User: The target is a DUF3757 domain-containing protein from Enterobacteriaceae. How does the starting design, a 70-residue minibinder, sit on it?

Target: MWWSKTLILGSLAWLFSSSVFAGKVSCPPVLKEGNKTHRMNLVDVFVGPPEERASLLPDTDEKMVWTLKDSQDYAKKHNTSVFLVCQYKGTHKTATVKVPTTAQKCSAWYGDSKEELYASCE

Starting binder: MTQQEKLIAIAARLRAEGRTSPEDVVAAVEENFSPKTLRHFEGPNGGSPEEVAENVRRPVEYLVRQYLDQ

Co-folded model of the target and the binder:
């Protein structure tokens, strides 16, 4: 397995601790890299560490909603977590947010324009 | 049926038919999911066919193991 023999981390993942209130976590909607800013353009949800690449599909094709019941049960059984991974236009850097065990859903949505992507889990 | 349940059903069908090669997996997934959904397997910068096939296979293995371990 080629990925297991090398760390395929070509970029540093920026770990952001959102304020942990009431079991809600969010992606930063913008990532700053030097003088450049990058809008979030893709959201993935993983069961287990993102380097293991066990990403989940959204519940439907039309809405970016992930129901986490089965994934949280699996994570608990295997002593791991669900992770929210935020990807940004124009950079390989990501933000990785550990999802609280109490969260039952992740969602991503657009604001007033298609360039304003947001995501959270609760 | 959620997209995860659909993916698991496709994997079960492929296994029952003996069609478990990366090429068979990718073809089946491409036939059954929209381009928007398929981007979750490619990543932000695109991927090789081998990488896409692995990204399809990994989440199915994780979730199917969950059900089989009950």
């Amino acid at each position: 397995m080629w990925w297991s023999k090398t760390l395929i981390l070509g970029s540093l993942a920026w770990l952001f601790s959102s304020s942990v209130f009431a079991g809600k976590v969010s992606c930063p909607p913008v990532l700053k890299e030097g003088n450049k800013t990058h809008r979030m353009n893709l959201v993935d949800v993983f069961v287990g560490p993102p380097e293991e690449r066990a990403s989940l599909l959204p519940d439907t094709d039309e809405k970016m909603v992930w129901t986490l019941k089965d994934s949280q049960d699996y994570a608990k059984k295997h002593n791991t977590s669900v992770f929210l991974v935020c990807q940004y236009k124009g950079t390989h850097k990501t933000a990785t947010v550990k999802v609280p065990t109490t969260a039952q859903k992740c969602s991503a949505w657009y604001g007033d324009s298609k360039e304003e992507l947001y995501a959270s889990c609760e | 049926m959620t997209q995860q349940e659909k993916l698991i059903a496709i994997a079960a069908r492929l296994r029952a038919e003996g069609r478990t090669s990366p090429e068979d997996v990718v073809a089946a997934v491409e036939e059954n999911f929209s381009p928007k959904t398929l981007r979750h397997f490619e990543g932000p910068n695109g991927g090789s066919p081998e990488e896409v096939a692995e990204n399809v296979r990994r989440p199915v293995e994780y979730l199917v193991r969950q059900y089989l371990d009950q």

Model: All structures and binding effects here are computed, not measured. The binder gathers Gln3, Gln4, Leu7, Phe33, Thr37 and Phe41 around Leu57, in a target loop. Binder Ser34 and Thr37 hydrogen-bond to target Asp61, and binder His40 to target Asp44. Helix 4 runs past target Arg53 toward Tyr74.

User: What does Q4N do in helix 1?

Model: It scores far above the start and becomes the current lead. The shorter amide keeps the hydrogen bond to target Leu57's backbone but leaves Leu56, while binder Pro59 loses target Ala54. These contacts don't explain the gain.

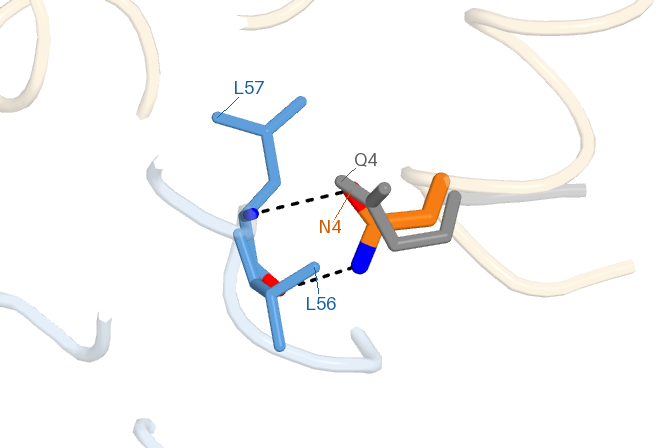
Q4N beside target Leu56 and Leu57, with the old side chain gray, the new one orange and target residues blue. Each close-up shows one of several predicted models, with close polar atoms joined by dashes; the discussion ignores those that don't recur across predictions.

User: What about N45F in a loop, with E54R in helix 4?

Model: Predicted binding is greatly reduced, so neither is kept. Binder Asn45 hydrogen-bonds to the backbone of target Gly90 and Thr91, whereas phenylalanine lies against target Pro50 and Arg53. Binder Arg54 brings a like charge near that arginine. Either substitution could be responsible.

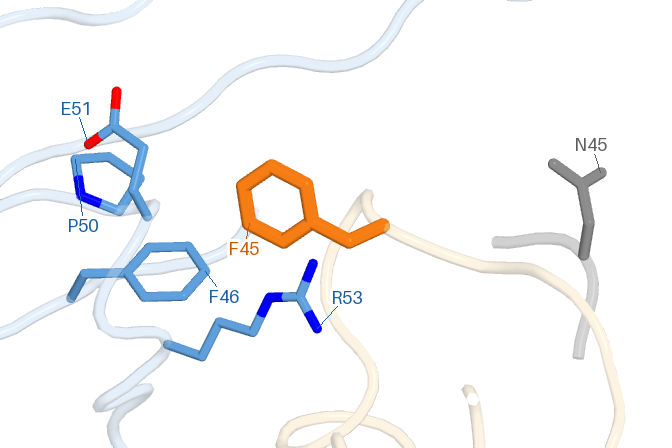
N45F near target Phe46, Pro50 and Arg53, with the old binder overlaid on the new pose.

User: And K36Y with F41M, in helix 3?

Model: The pair scores far below the current lead and is dropped. Binder Tyr36 trades lysine's hydrogen bond to the target Asp61 backbone for packing against Asp61 and Met64. Binder Met41 still meets target Leu57, though a flexible chain may cover it less well than a ring.

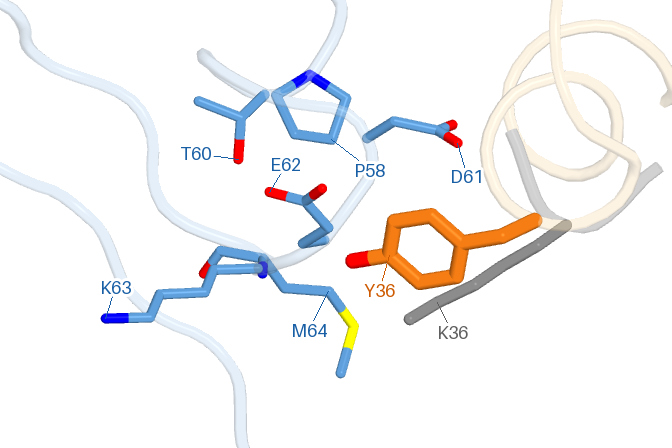
K36Y among target Pro58, Asp61 and Met64.

User: How does T37H fare in the same helix?

Model: The predicted effect is strongly negative, so threonine stays. It touches target Leu57 and hydrogen-bonds to Asp61. Histidine may be too bulky there, but the variant can't be placed reliably, leaving the cause uncertain.

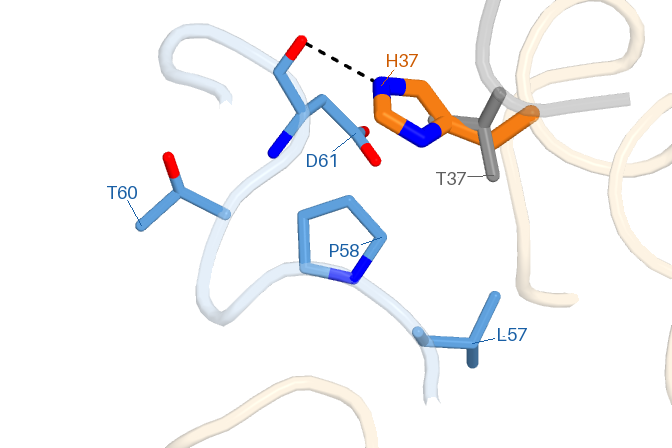
T37H near target Leu57, Pro58 and Asp61.

User: What happens with R65K and Q66I in helix 4?

Model: Predicted binding is reduced, and both are discarded. Binder Lys65 rests on target Tyr74, which arginine only grazes, and binder Tyr62 gains a hydrogen bond to target Glu52. Binder Ile66 keeps glutamine's contact with Tyr74 and adds target Asp70. A nonpolar group against that carboxylate may be costly.

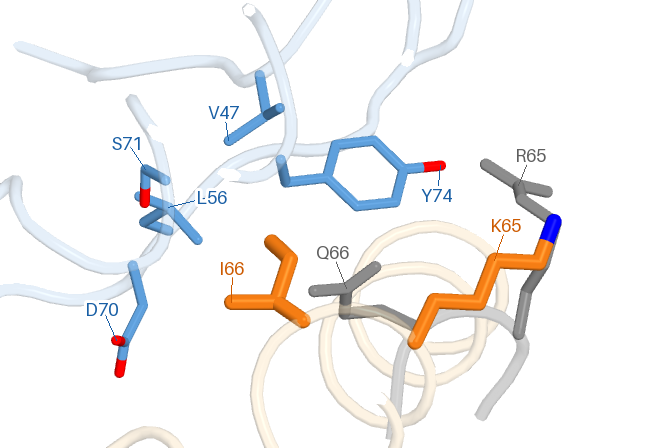
R65K and Q66I beside target Asp70, Ser71 and Tyr74.

User: What about T37I in helix 3 with R58G in helix 4?

Model: This step is predicted to stabilize the complex, and both join the current lead. Binder Ile37 gives up the hydrogen bond to target Asp61 but lies against Leu57 and Pro58, a nonpolar patch that plausibly suits a compact, branched side chain. Binder Gly58 retains little of arginine's contact with target Arg53. Elsewhere, binder Arg65 and Asp69 engage target Tyr74, while binder Gln3 loses hydrogen bonds to the target backbone. Neither substitution can be credited alone.

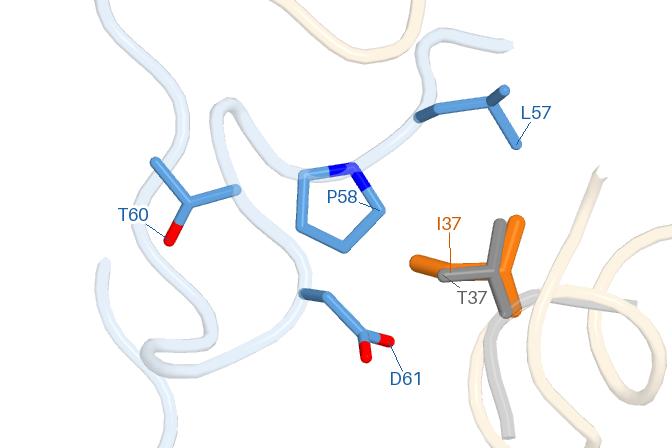
T37I beside target Leu57, Pro58 and Asp61.

User: And N55H with Y62I, along helix 4?

Model: They score far below the current lead, which stands. Binder His55 preserves asparagine's hydrogen bond to target Arg53. Binder Ile62 still touches target Val47, Ala54 and Tyr74 but misses Leu56, suggesting that tyrosine fills this surface better. Hydrogen bonds from binder Lys36, Arg39 and Arg65 also disappear.

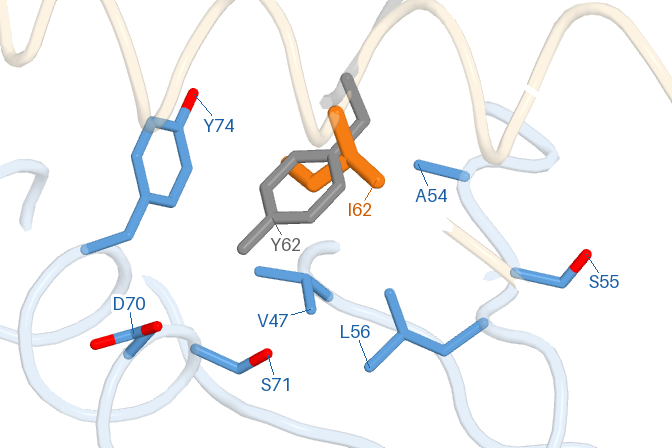
Y62I among target Val47, Ala54, Leu56 and Tyr74.

User: What do F33Y, in a loop, and F41Y, in helix 3, do?

Model: Predicted binding is sharply reduced, so both phenylalanines remain. Each contacts target Leu57, where added hydroxyls might be buried without partners. That is tentative, since the variant has no dependable modelled arrangement.

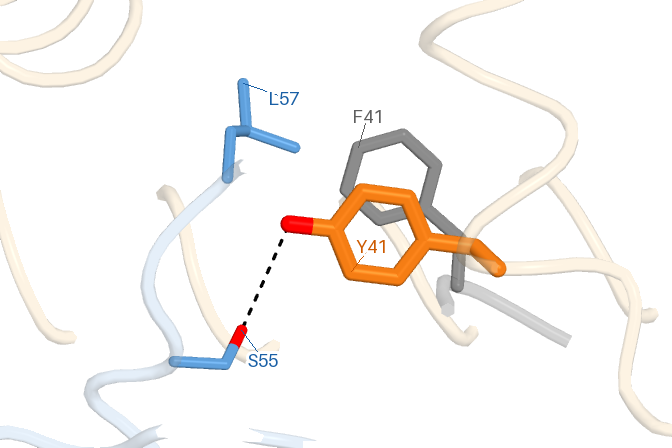
F41Y near target Ser55 and Leu57.

User: What about E54G alone?

Model: Predicted binding is essentially unchanged, and the current lead stays. Binder Glu54 forms a salt bridge with target Arg53, which glycine hardly reaches. That charge pair apparently contributes little, as is common near solvent.

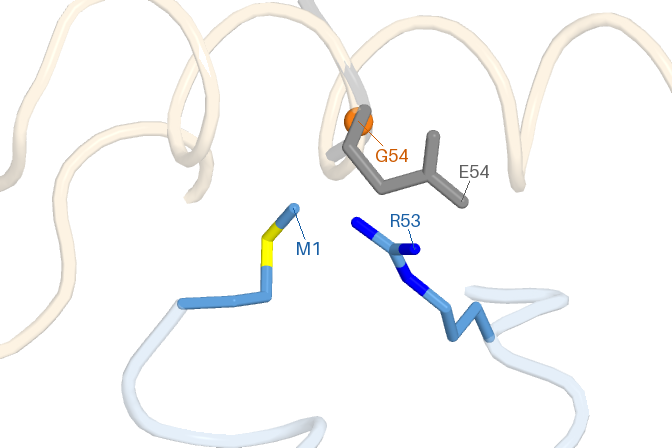
E54G with target Met1 and Arg53.

User: How about F33V with I37W?

Model: The pair is predicted to destabilize the complex greatly and is set aside. Binder Phe33 and Ile37 both cover target Leu57, with Ile37 also reaching target Pro58. Valine may leave a gap and tryptophan may crowd the loop, but the structure is too uncertain to tell.

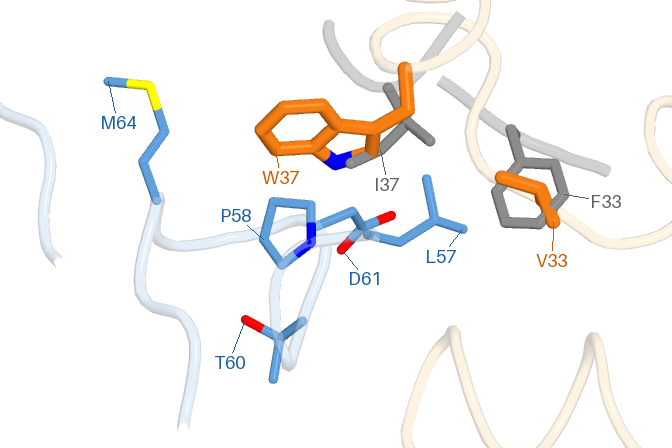
F33V and I37W near target Leu57, Pro58 and Asp61.

User: And E54R with P59L, both in helix 4?

Model: Predicted binding is improved, making this the current lead. Binder Pro59 touches target Ser55, whereas leucine spans Ser55, Leu56 and Leu57. It also has the backbone NH that proline lacks, and a main-chain hydrogen bond forms with target Arg53. Binder Arg54 replaces the salt bridge with a like-charge contact, so leucine seems the likelier contributor, though it isn't isolated. Farther away, binder Pro44 gains a backbone hydrogen bond to target His92.

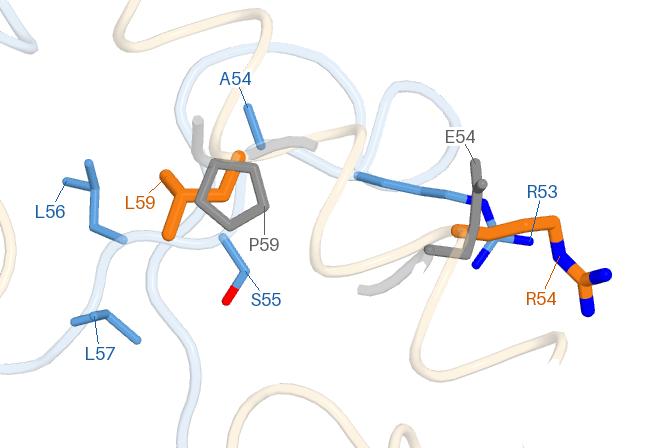
E54R and P59L along target Arg53 through Leu57.

User: What does R39F in helix 3 do alongside L59S?

Model: The predicted effect is roughly neutral, and neither is adopted. Binder Phe39 keeps contact with target Leu42 but loses arginine's hydrogen bond to the target Asn41 backbone. Binder Ser59 retains the main-chain bond to target Arg53 and swaps leucine's packing for a hydrogen bond to target Ser55's backbone. Binder Gln3 also regains hydrogen bonds, so gains and losses may cancel.

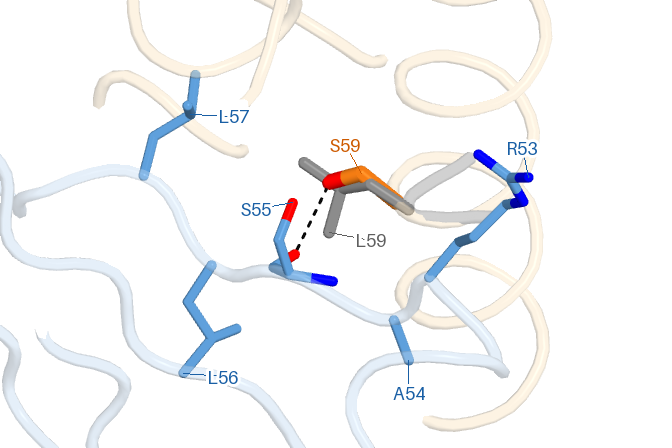
L59S beside target Arg53, Ser55 and Leu57.

User: What about R54W with L59Y?

Model: This step scores far below the current lead and isn't kept. Binder Trp54 leans on target Arg53 without charge repulsion. Binder Tyr59 hydrogen-bonds to target Ser55 and touches Leu57, but loses Leu56 and the main-chain bond to Arg53. The ring may push the backbones apart.

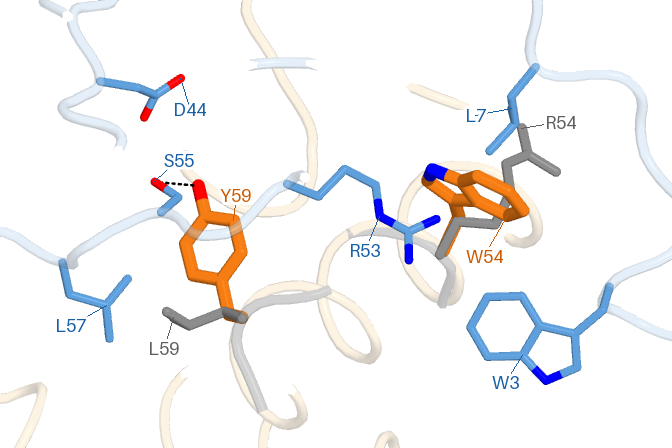
R54W and L59Y near target Arg53, Ser55 and Leu57, with the old binder overlaid on the new pose.

User: And R54Q with L59F?

Model: The predicted effect is strongly negative, so the current lead holds. Binder Gln54 hydrogen-bonds to target Arg53, and binder Phe59 covers the same residues as leucine. Yet the main-chain bond to Arg53 vanishes again, as does binder Pro44's bond to target His92. Both aromatic variants share these losses, which suggests a size limit at position 59, although position 54 changes each time too.

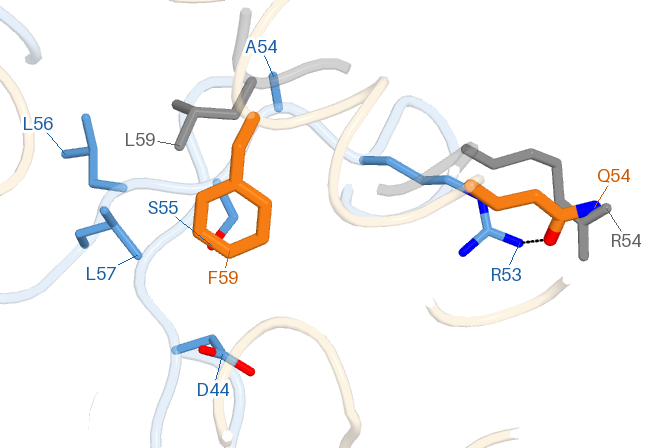
R54Q and L59F beside target Asp44 and Arg53 through Leu57.

User: How does H40L fare in helix 3?

Model: It is predicted to destabilize the complex, so histidine stays. Leucine preserves contact with target Leu42 and Pro58 but cannot hydrogen-bond to target Asp44 or the Val43 backbone. Packing alone seems insufficient at this partly polar site.

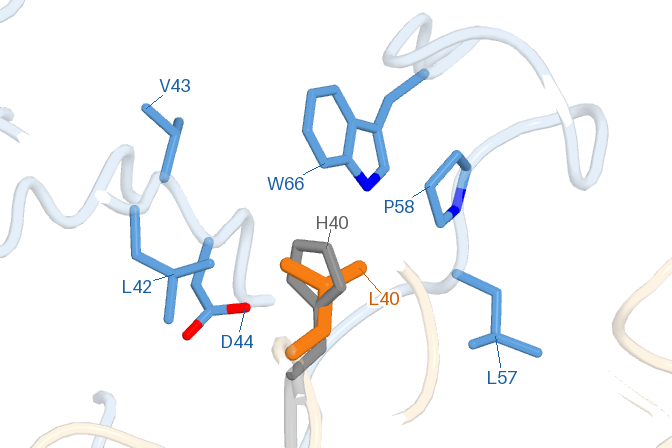
H40L among target Leu42, Val43, Asp44 and Pro58.

User: What about Q66F in helix 4?

Model: It scores below the current lead and is dropped. Like isoleucine earlier, phenylalanine keeps contact with target Tyr74 and adds Asp70. Polar glutamine probably suits the neighbourhood of that acid better.

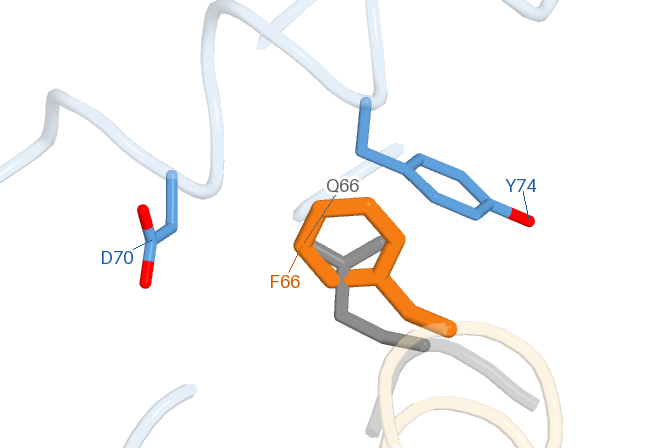
Q66F beside target Asp70 and Tyr74.

User: Which design comes out best, and what does this target want?

Model: The best carries Q4N, T37I, E54R, R58G and P59L. It scores far above the start, and its interface is predicted with confidence.

Final binder: MTQNEKLIAIAARLRAEGRTSPEDVVAAVEENFSPKILRHFEGPNGGSPEEVARNVRGLVEYLVRQYLDQ

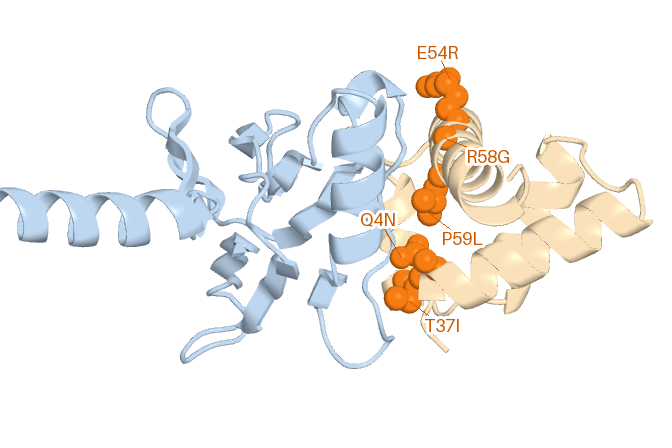
The whole final complex, with the target pale blue, the binder pale orange and side chains that differ from the start as orange spheres.

The predictions favor a snug nonpolar cover for target Leu57 and Pro58, built from binder Phe33, Ile37, Phe41 and Leu59. Around it, they favor polar groups with partners: binder Asn4, the clearest single gain, on the target Leu57 backbone, and binder His40 on target Val43 and Asp44. Binder position 59 does best when it preserves the main-chain bond to target Arg53, as leucine and serine do. Binder Tyr62 appears to suit the broad surface between target Val47 and Tyr74, while the salt bridge from binder position 54 looks dispensable.

On the binder, the predictions argue against rings at 37 or 59, replacing the phenylalanines at 33 and 41, and nonpolar side chains at 40 or 66. The advice for 33, 41, 59 and 62 is less certain because it rests on paired substitutions.